The target was a PRC-barrel domain-containing protein from the Patescibacteria group.

Target sequence: MRMRLDLKQLKQLSVETESGQKLGKIYDVVFELEGQIIAQYLVRSLLHTKDYLISRDQVVRFEEKRIVVTDSVAKESVLSVEDPPPIRASVEPLTMRTEK

Starting minibinder sequence: QRPGESPRAFVRRESERAAEELRRFGTLRRVFVAIVLEEARKQGVRLSEENVREIIRYYDRYRRELAQ

Every structure and every effect on binding described here is a computed prediction, not a measurement.

We began with I35M in the binder's second helix, together with Y59F and D60S in its third. The starting design had no reliable placement on the target, so the old residues had no known partners. With these changes made, binding was likely to be poorer. The variant could not be placed either, leaving no contacts to explain the difference, and the starting design remained the incumbent, the best so far.

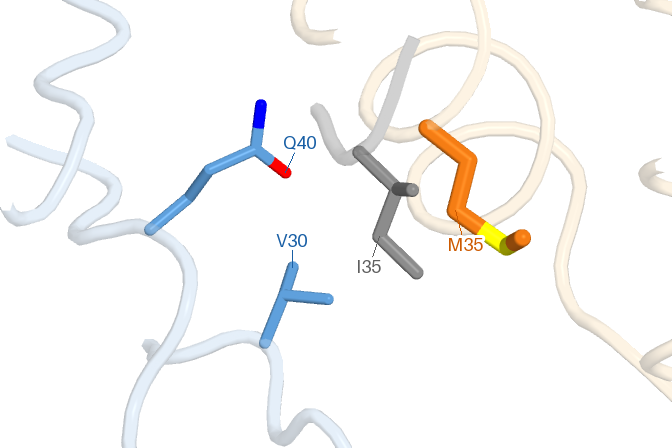
I35M near target V30 and Q40, with the old side chain gray, the new one orange and target residues blue, as in all the close-ups. Throughout, dashed lines are the polar contacts of just the one model drawn; the text counts only contacts that most of the models share.

Next came A34G, in the second helix, again with no known contacts for the old residue. This change seemed unfavorable to predicted binding and was dropped. The placement stayed uncertain, though glycine does tend to loosen a helix, and it offers no side chain to pack.

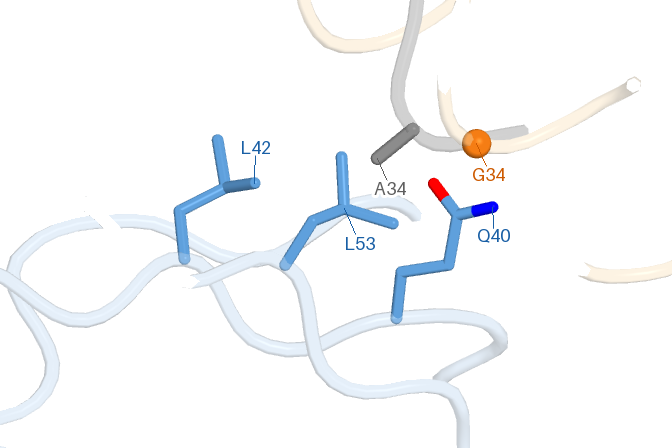
A34G, with target Q40, L42 and L53.

I56R replaced a third-helix isoleucine, whose partners were likewise unknown, with a long, positively charged side chain. In silico, affinity improved, and this variant became the incumbent. Now we had an interface to look at. R56 hydrogen-bonded to the backbone of target S80 and E82, packed against E82 and D83, and formed a salt bridge with D83. Arginine probably anchored the binder by supplying the hydrogen-bond donors and charge that this acidic loop could use.

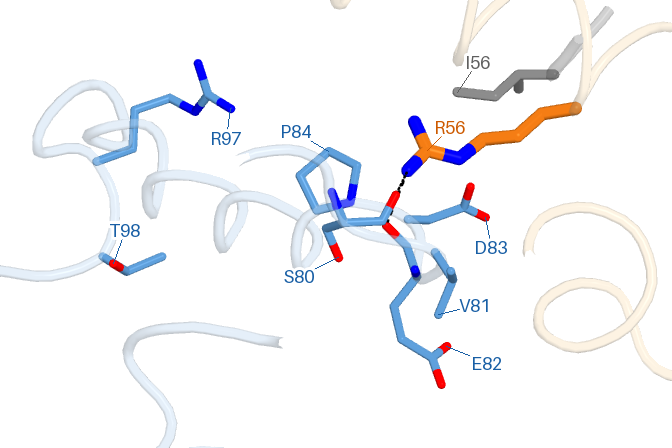
I56R beside the target stretch from S80 to P84.

Then we returned to position 34 with A34I. In the incumbent, the alanine touched target L53 and made a backbone hydrogen bond to target Q40. With isoleucine there, binding was likely to be better, and the change was kept. I34 packed against target Q40, L53 and V81. The backbone hydrogen bond disappeared, as did packing of binder V31, E38 and R56 against target V30, Q40 and D83, respectively. Filling a largely hydrophobic patch apparently outweighed those losses, which would also fit the poor showing of glycine.

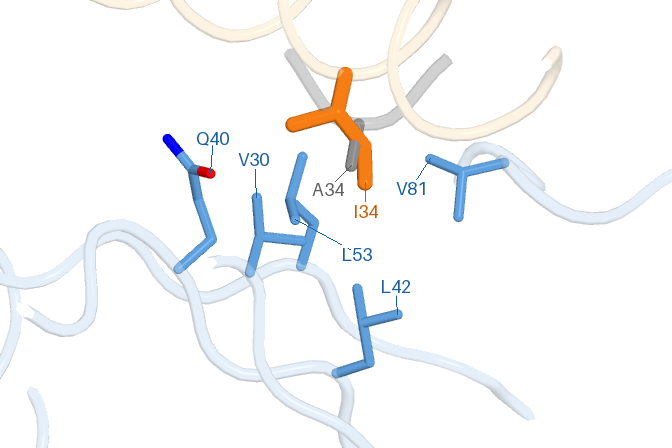
A34I among target V30, Q40, L42, L53 and V81.

R41Q altered a second-helix arginine that hydrogen-bonded to target S55, formed a salt bridge with D57 and lay against Q58. The change seemed highly unfavorable to predicted binding. The model could no longer place the binder with confidence. Glutamine can still make hydrogen bonds, but it is shorter and neutral, so the lost pairing with target D57 was a likely cause.

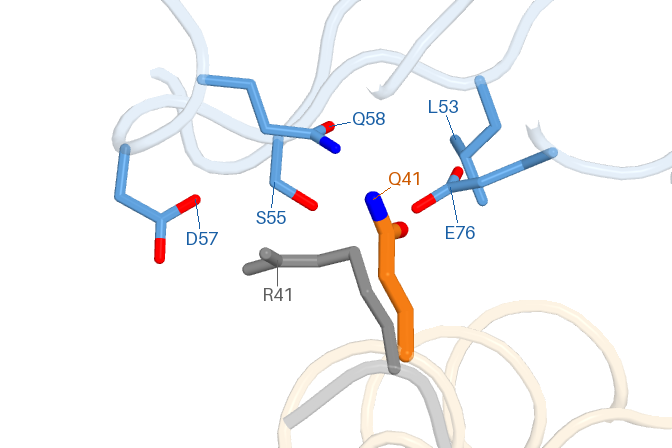
R41Q laid onto the earlier design's pose, with target S55, D57, Q58 and E76.

The next variant combined L37V and E38D in the second helix with S48E in the following loop. L37 had packed against target L53, E38 had hydrogen-bonded to target S55 while sitting near the like-charged D57, and S48 had grazed target L79. Computed affinity improved, giving us a new incumbent.

V37 now packed against target L79 and V81, and D38 hydrogen-bonded to target Q40 and S55, while E48 still only grazed L79. Elsewhere, binder I34 reached target V30 and binder E49 gained hydrogen bonds to target S80, although R41 lost its bond to S55. The shorter side chains may have let the helix sit closer and eased repulsion from D57, but no single change could take the credit.

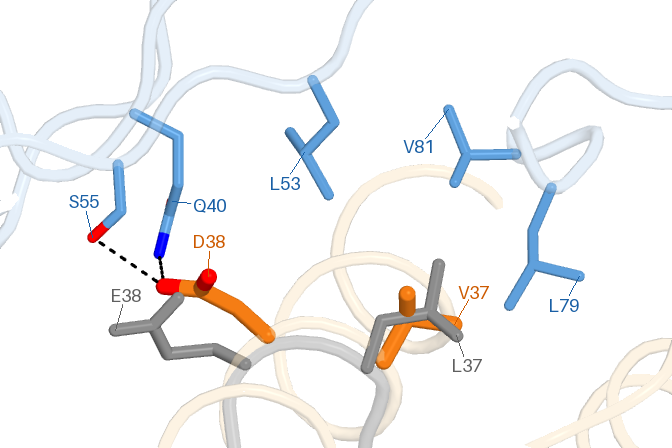
L37V and E38D, with target Q40, L53, S55, L79 and V81.

R41M revisited the arginine that paired with target D57 and by now packed against Q58 and E76. With methionine in its place, binding was likely to be much poorer. Once again, there was no dependable placement. Neither a polar neutral side chain nor a long hydrophobic one had substituted for arginine, which suggested that its charge mattered.

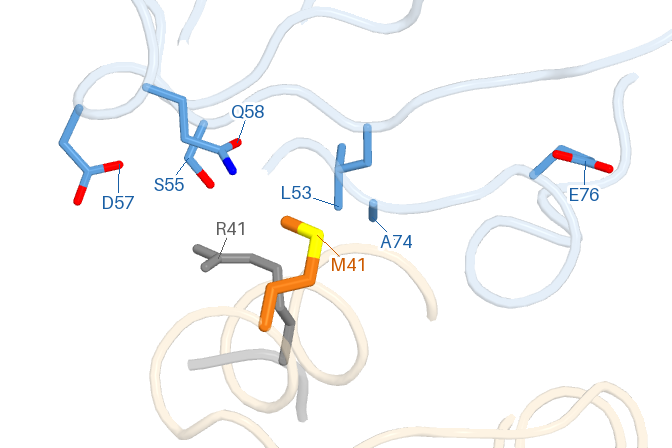
R41M, with target S55, D57, Q58 and E76.

R30H changed another second-helix arginine, one that formed salt bridges with target D28 and E82 and also packed against E82. This seemed very unfavorable to modelled binding. H30 merely brushed target D28, V81 and E82, and new packing of binder D38 against target Q40 did not compensate. Histidine, shorter and mostly uncharged, probably could not hold the acidic pair.

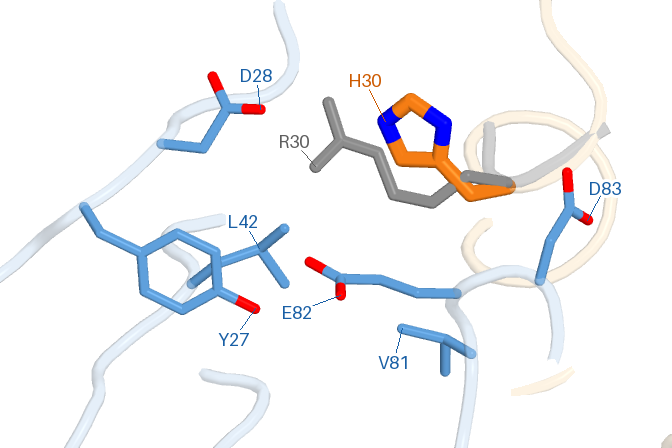
R30H, with target D28, V81 and E82.

We then had D38Q, V52M and R56E together. D38 had hydrogen-bonded to target Q40 and S55, and V52, in the third helix, had packed against target L79. R56 had bonded to the backbone of target S80 and E82 and rested against P84. In silico, affinity declined sharply relative to the incumbent. The binder lost its defined placement. Putting a negative charge beside an acidic loop was a plausible cause, though the other changes may have contributed.

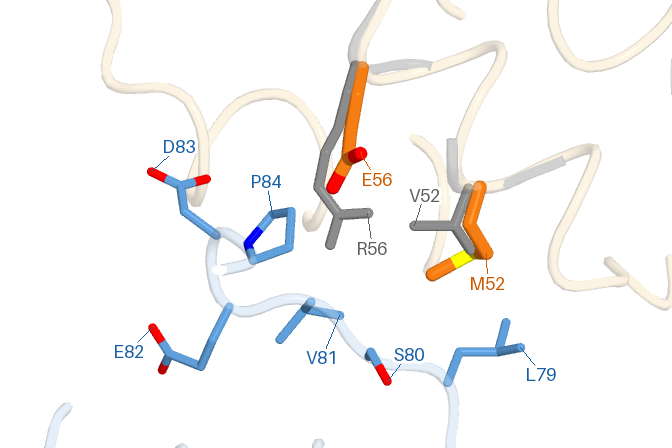
R56E and V52M laid onto the earlier design's pose, with target L79 through P84.

K42R exchanged one positive side chain for another at a second-helix position that only skimmed target S55 and D57. With this change, binding was likely to be comparable, and the incumbent stayed. R42 skimmed the same residues, while binder L47 gained packing against target L79. Position 42 was probably too peripheral for the exchange to matter.

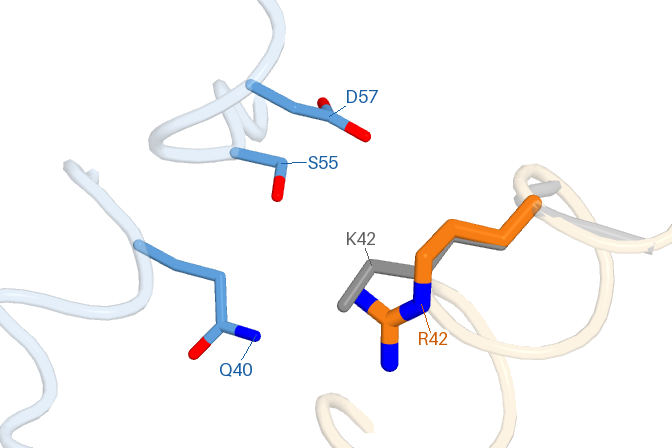
K42R, with target Q40, S55 and D57.

Another variant carried V37L, V52I and R56A. Both valines had packed against target L79, V37 also against V81, and R56 had held the backbone of target S80 and E82. The combination seemed strongly unfavorable to predicted binding. L37 hardly reached target L53, I52 hardly reached L79, and A56 had no lasting contact. Binder E49 also lost its hydrogen bonds to target S80, and R41 its packing against E76. The grip on the target loop had apparently loosened, whether through the missing arginine, the bulkier side chains or both.

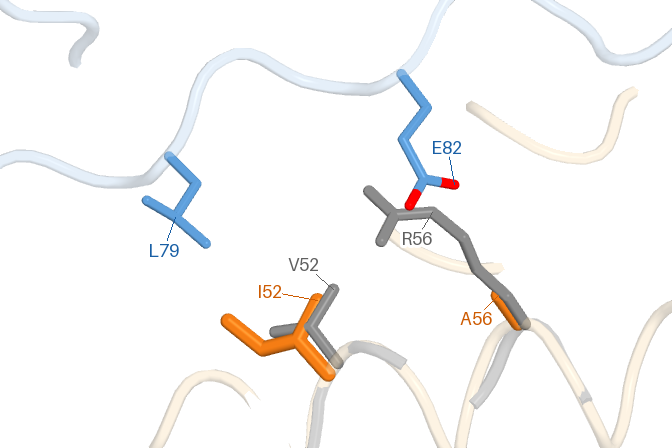
R56A and V52I near target L79 and E82, with the old binder laid onto the new pose.

V31A, V37T and R56G came next. V31, in the second helix, had lightly touched target V30, while V37 and R56 held the target loop as before. Computed affinity fell far below the incumbent's, and no convincing placement remained. Threonine brought a hydroxyl to a hydrophobic contact, and glycine removed the arginine's hydrogen bonds. Either could have been costly.

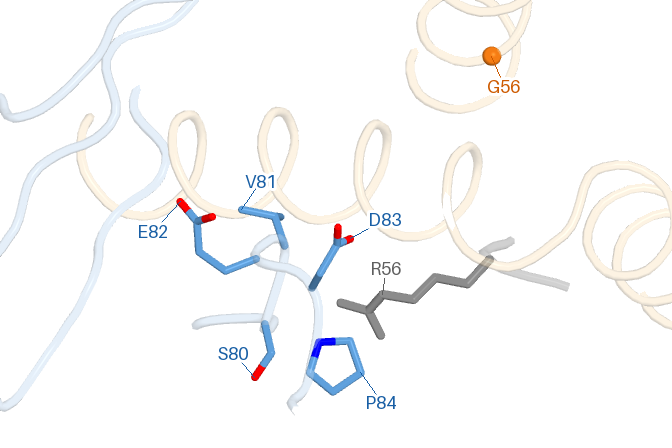
R56G laid onto the earlier design's pose, with target S80 through P84.

Then came V33L, R46E and V52I. V33, in the second helix, had packed against target V81, the loop residue R46 had grazed target S77, and V52 had packed against target L79. With these changes, binding was likely to be much poorer. The model found no reliable arrangement. Larger side chains may have crowded the target loop, and the charge reversal may have been unwelcome near an acidic surface, but we could not separate these effects.

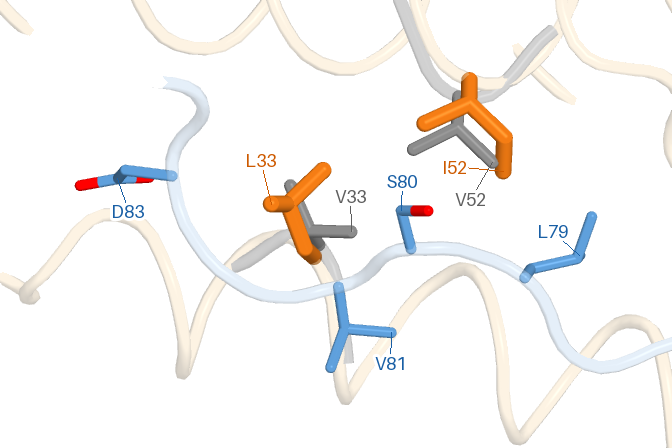
V52I and V33L laid onto the earlier design's pose, with target L79, S80, V81 and D83.

R30L, on its own, put a hydrophobic side chain where arginine had bridged target D28 and E82. It seemed highly unfavorable to predicted binding. The placement became uncertain. Like histidine, leucine lacked the reach and the firm positive charge that this site appeared to need.

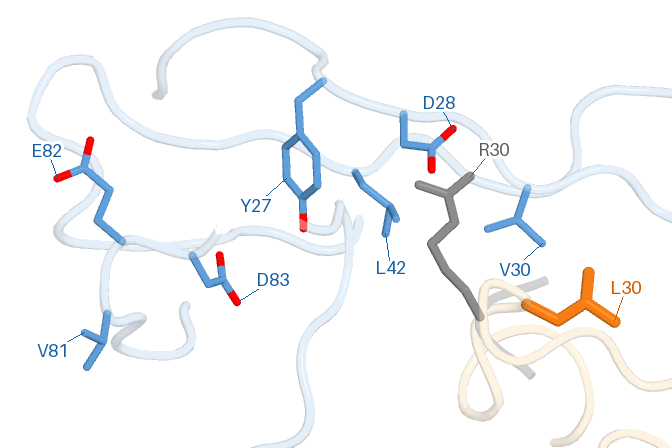
R30L, with target Y27, D28, V81 and E82.

The following variant contained F25I, K42L and L47A. F25, in the loop before the second helix, had no steady contact with the target. K42 had skimmed target S55 and D57, and L47, in the next loop, had brushed target L79. In silico, affinity dropped steeply, and the binder could not be placed reliably. Such light contacts did not explain so large a loss. Perhaps F25 or L47 helped support the binder's own fold.

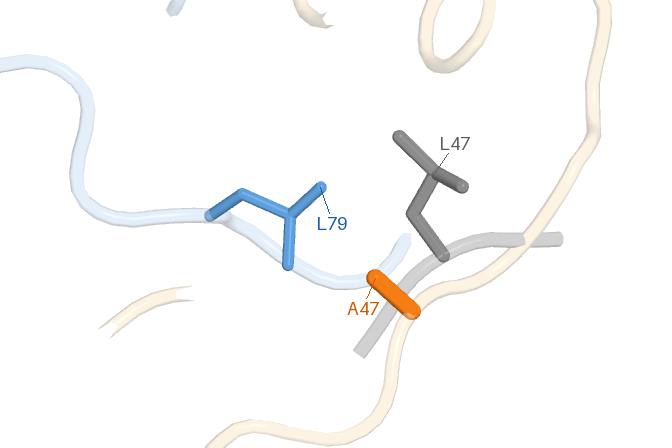
L47A laid onto the earlier design's pose, with target L79.

V37I, E48S and E49D all faced target L79. V37 had packed against it and V81, and E48 had grazed it. E49, in the third helix, had packed against target L79 and S80 and hydrogen-bonded to both the backbone and side chain of S80. With these changes, binding was likely to be poorer, so they were dropped.

I37 packed against target L53 and L79, S48 had no steady contact, and D49 scarcely met L79. Binder R56 gained a salt bridge with target D83 but left P84, and binder I34 lost target V30. Aspartate may have been too short to reach S80, although that change was not tested alone.

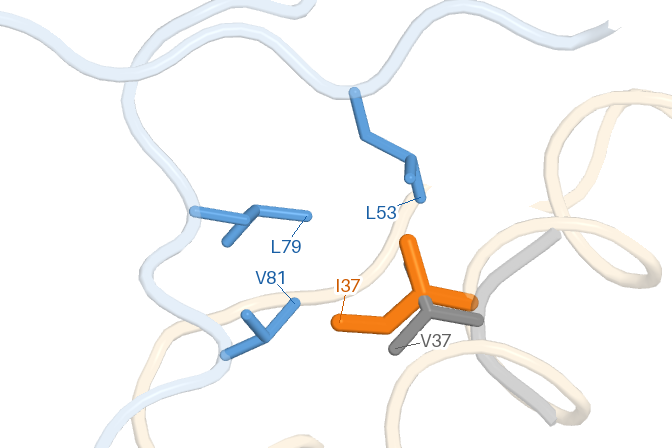
V37I, with target L53, L79 and V81.

We next had R29F, V37D and R56K. R29, in the second helix, had lain against target D83, V37 against L79 and V81, and R56 along the backbone of S80 and E82. Together, the changes seemed very unfavorable to modelled binding. No confident placement emerged. Each was a possible cause: phenylalanine removed a positive charge near D83, aspartate put a charge against hydrophobic residues, and lysine lacked arginine's broad hydrogen-bonding head.

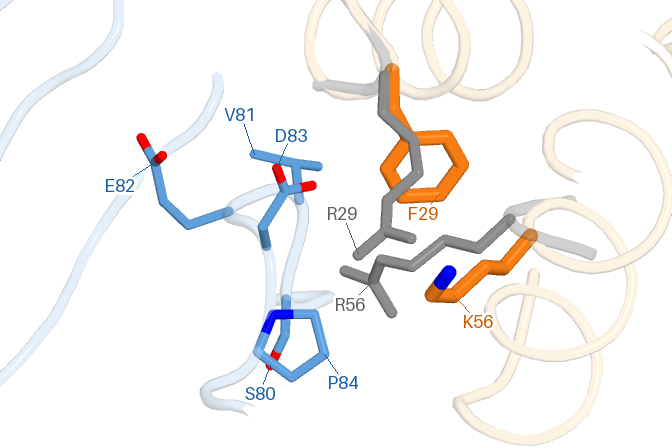
R56K and R29F laid onto the earlier design's pose, with target S80 through P84.

R30L then appeared alongside V31I and L47F. R30 had paired with target D28 and E82, while V31 and L47 had lightly touched target V30 and L79, respectively. Computed affinity declined greatly relative to the incumbent, and the placement was again unresolved. R30L alone had done as much, so we learned little about its companions beyond their failure to rescue it.

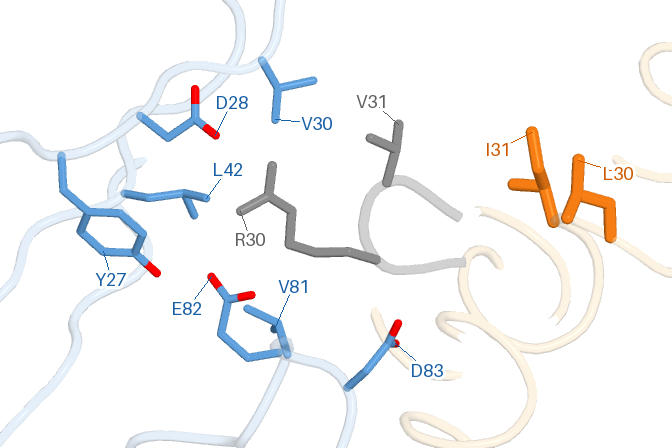
R30L and V31I laid onto the earlier design's pose, with target D28, V30, V81 and E82.

Another variant combined E16R in the first helix with L28A and E48A in the loops. Neither E16 nor L28 had a steady contact with the target, and E48 only grazed target L79. With these changes, binding was likely to be better, and this became the incumbent. R16 and A28 still had no steady contacts, and A48 still grazed L79, but binder R41 regained its hydrogen bond to target S55. The changed residues' own contacts did not explain the gain. A more positive binder may simply have suited this acidic face.

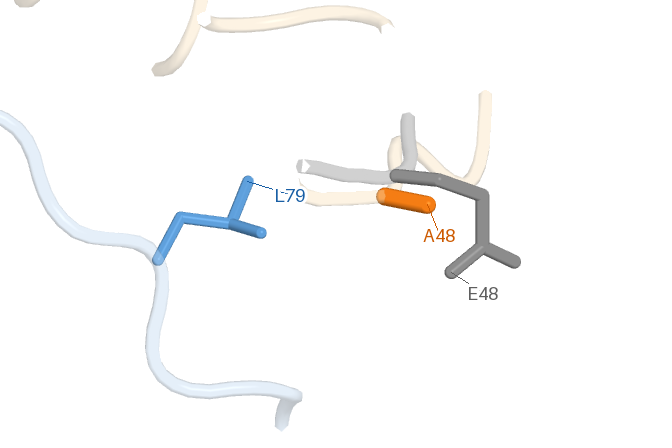
E48A, with target L79.

That variant was the overall best. It carried E16R, L28A, A34I, L37V, E38D, S48A and I56R relative to the start, had a confidently modelled interface, and was predicted to bind far better.

Final sequence: QRPGESPRAFVRRESRRAAEELRRFGTARRVFVIIVVDEARKQGVRLAEENVREIRRYYDRYRRELAQ

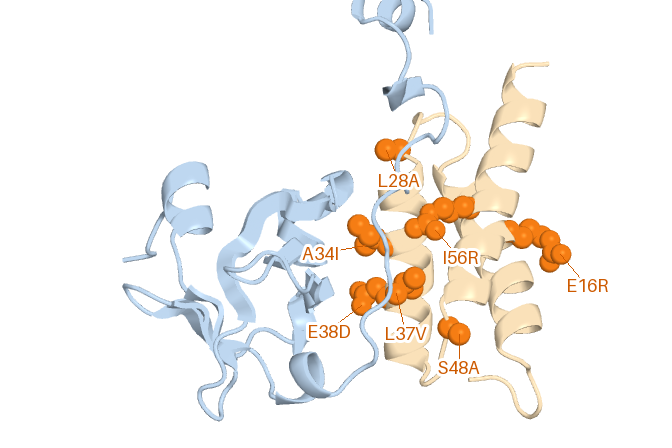
The final complex, with the target pale blue, the binder pale orange and the side chains that differ from the start as orange spheres.

So what did this target want from a binder? Above all, the predictions favored well-placed arginines: R30 between target D28 and E82, R41 against target D57 and S55, and R56 along the backbone of target S80 and E82. Single changes supported each of these. Binder R29 added a salt bridge with target D83.

Among the arginines, the predictions favored hydrophobic packing, led by I34 against target V30, Q40, L42, L53 and V81. The favored design had compact valines at 33, against target V81, and at 37 and 52, against target L79, with F25 touching target L33. It also had a short acid, D38, bonding to target Q40 and S55, and a longer one, E49, reaching target S80. The evidence for these supporting positions came only from combined changes and modelled contacts.

The predictions argued against replacing the arginines at 30, 41 and 56 or putting glycine at 34. More tentatively, they disfavored enlarging the valines, making position 37 polar, shortening E49 or adding negative charge beside the target's acidic loop.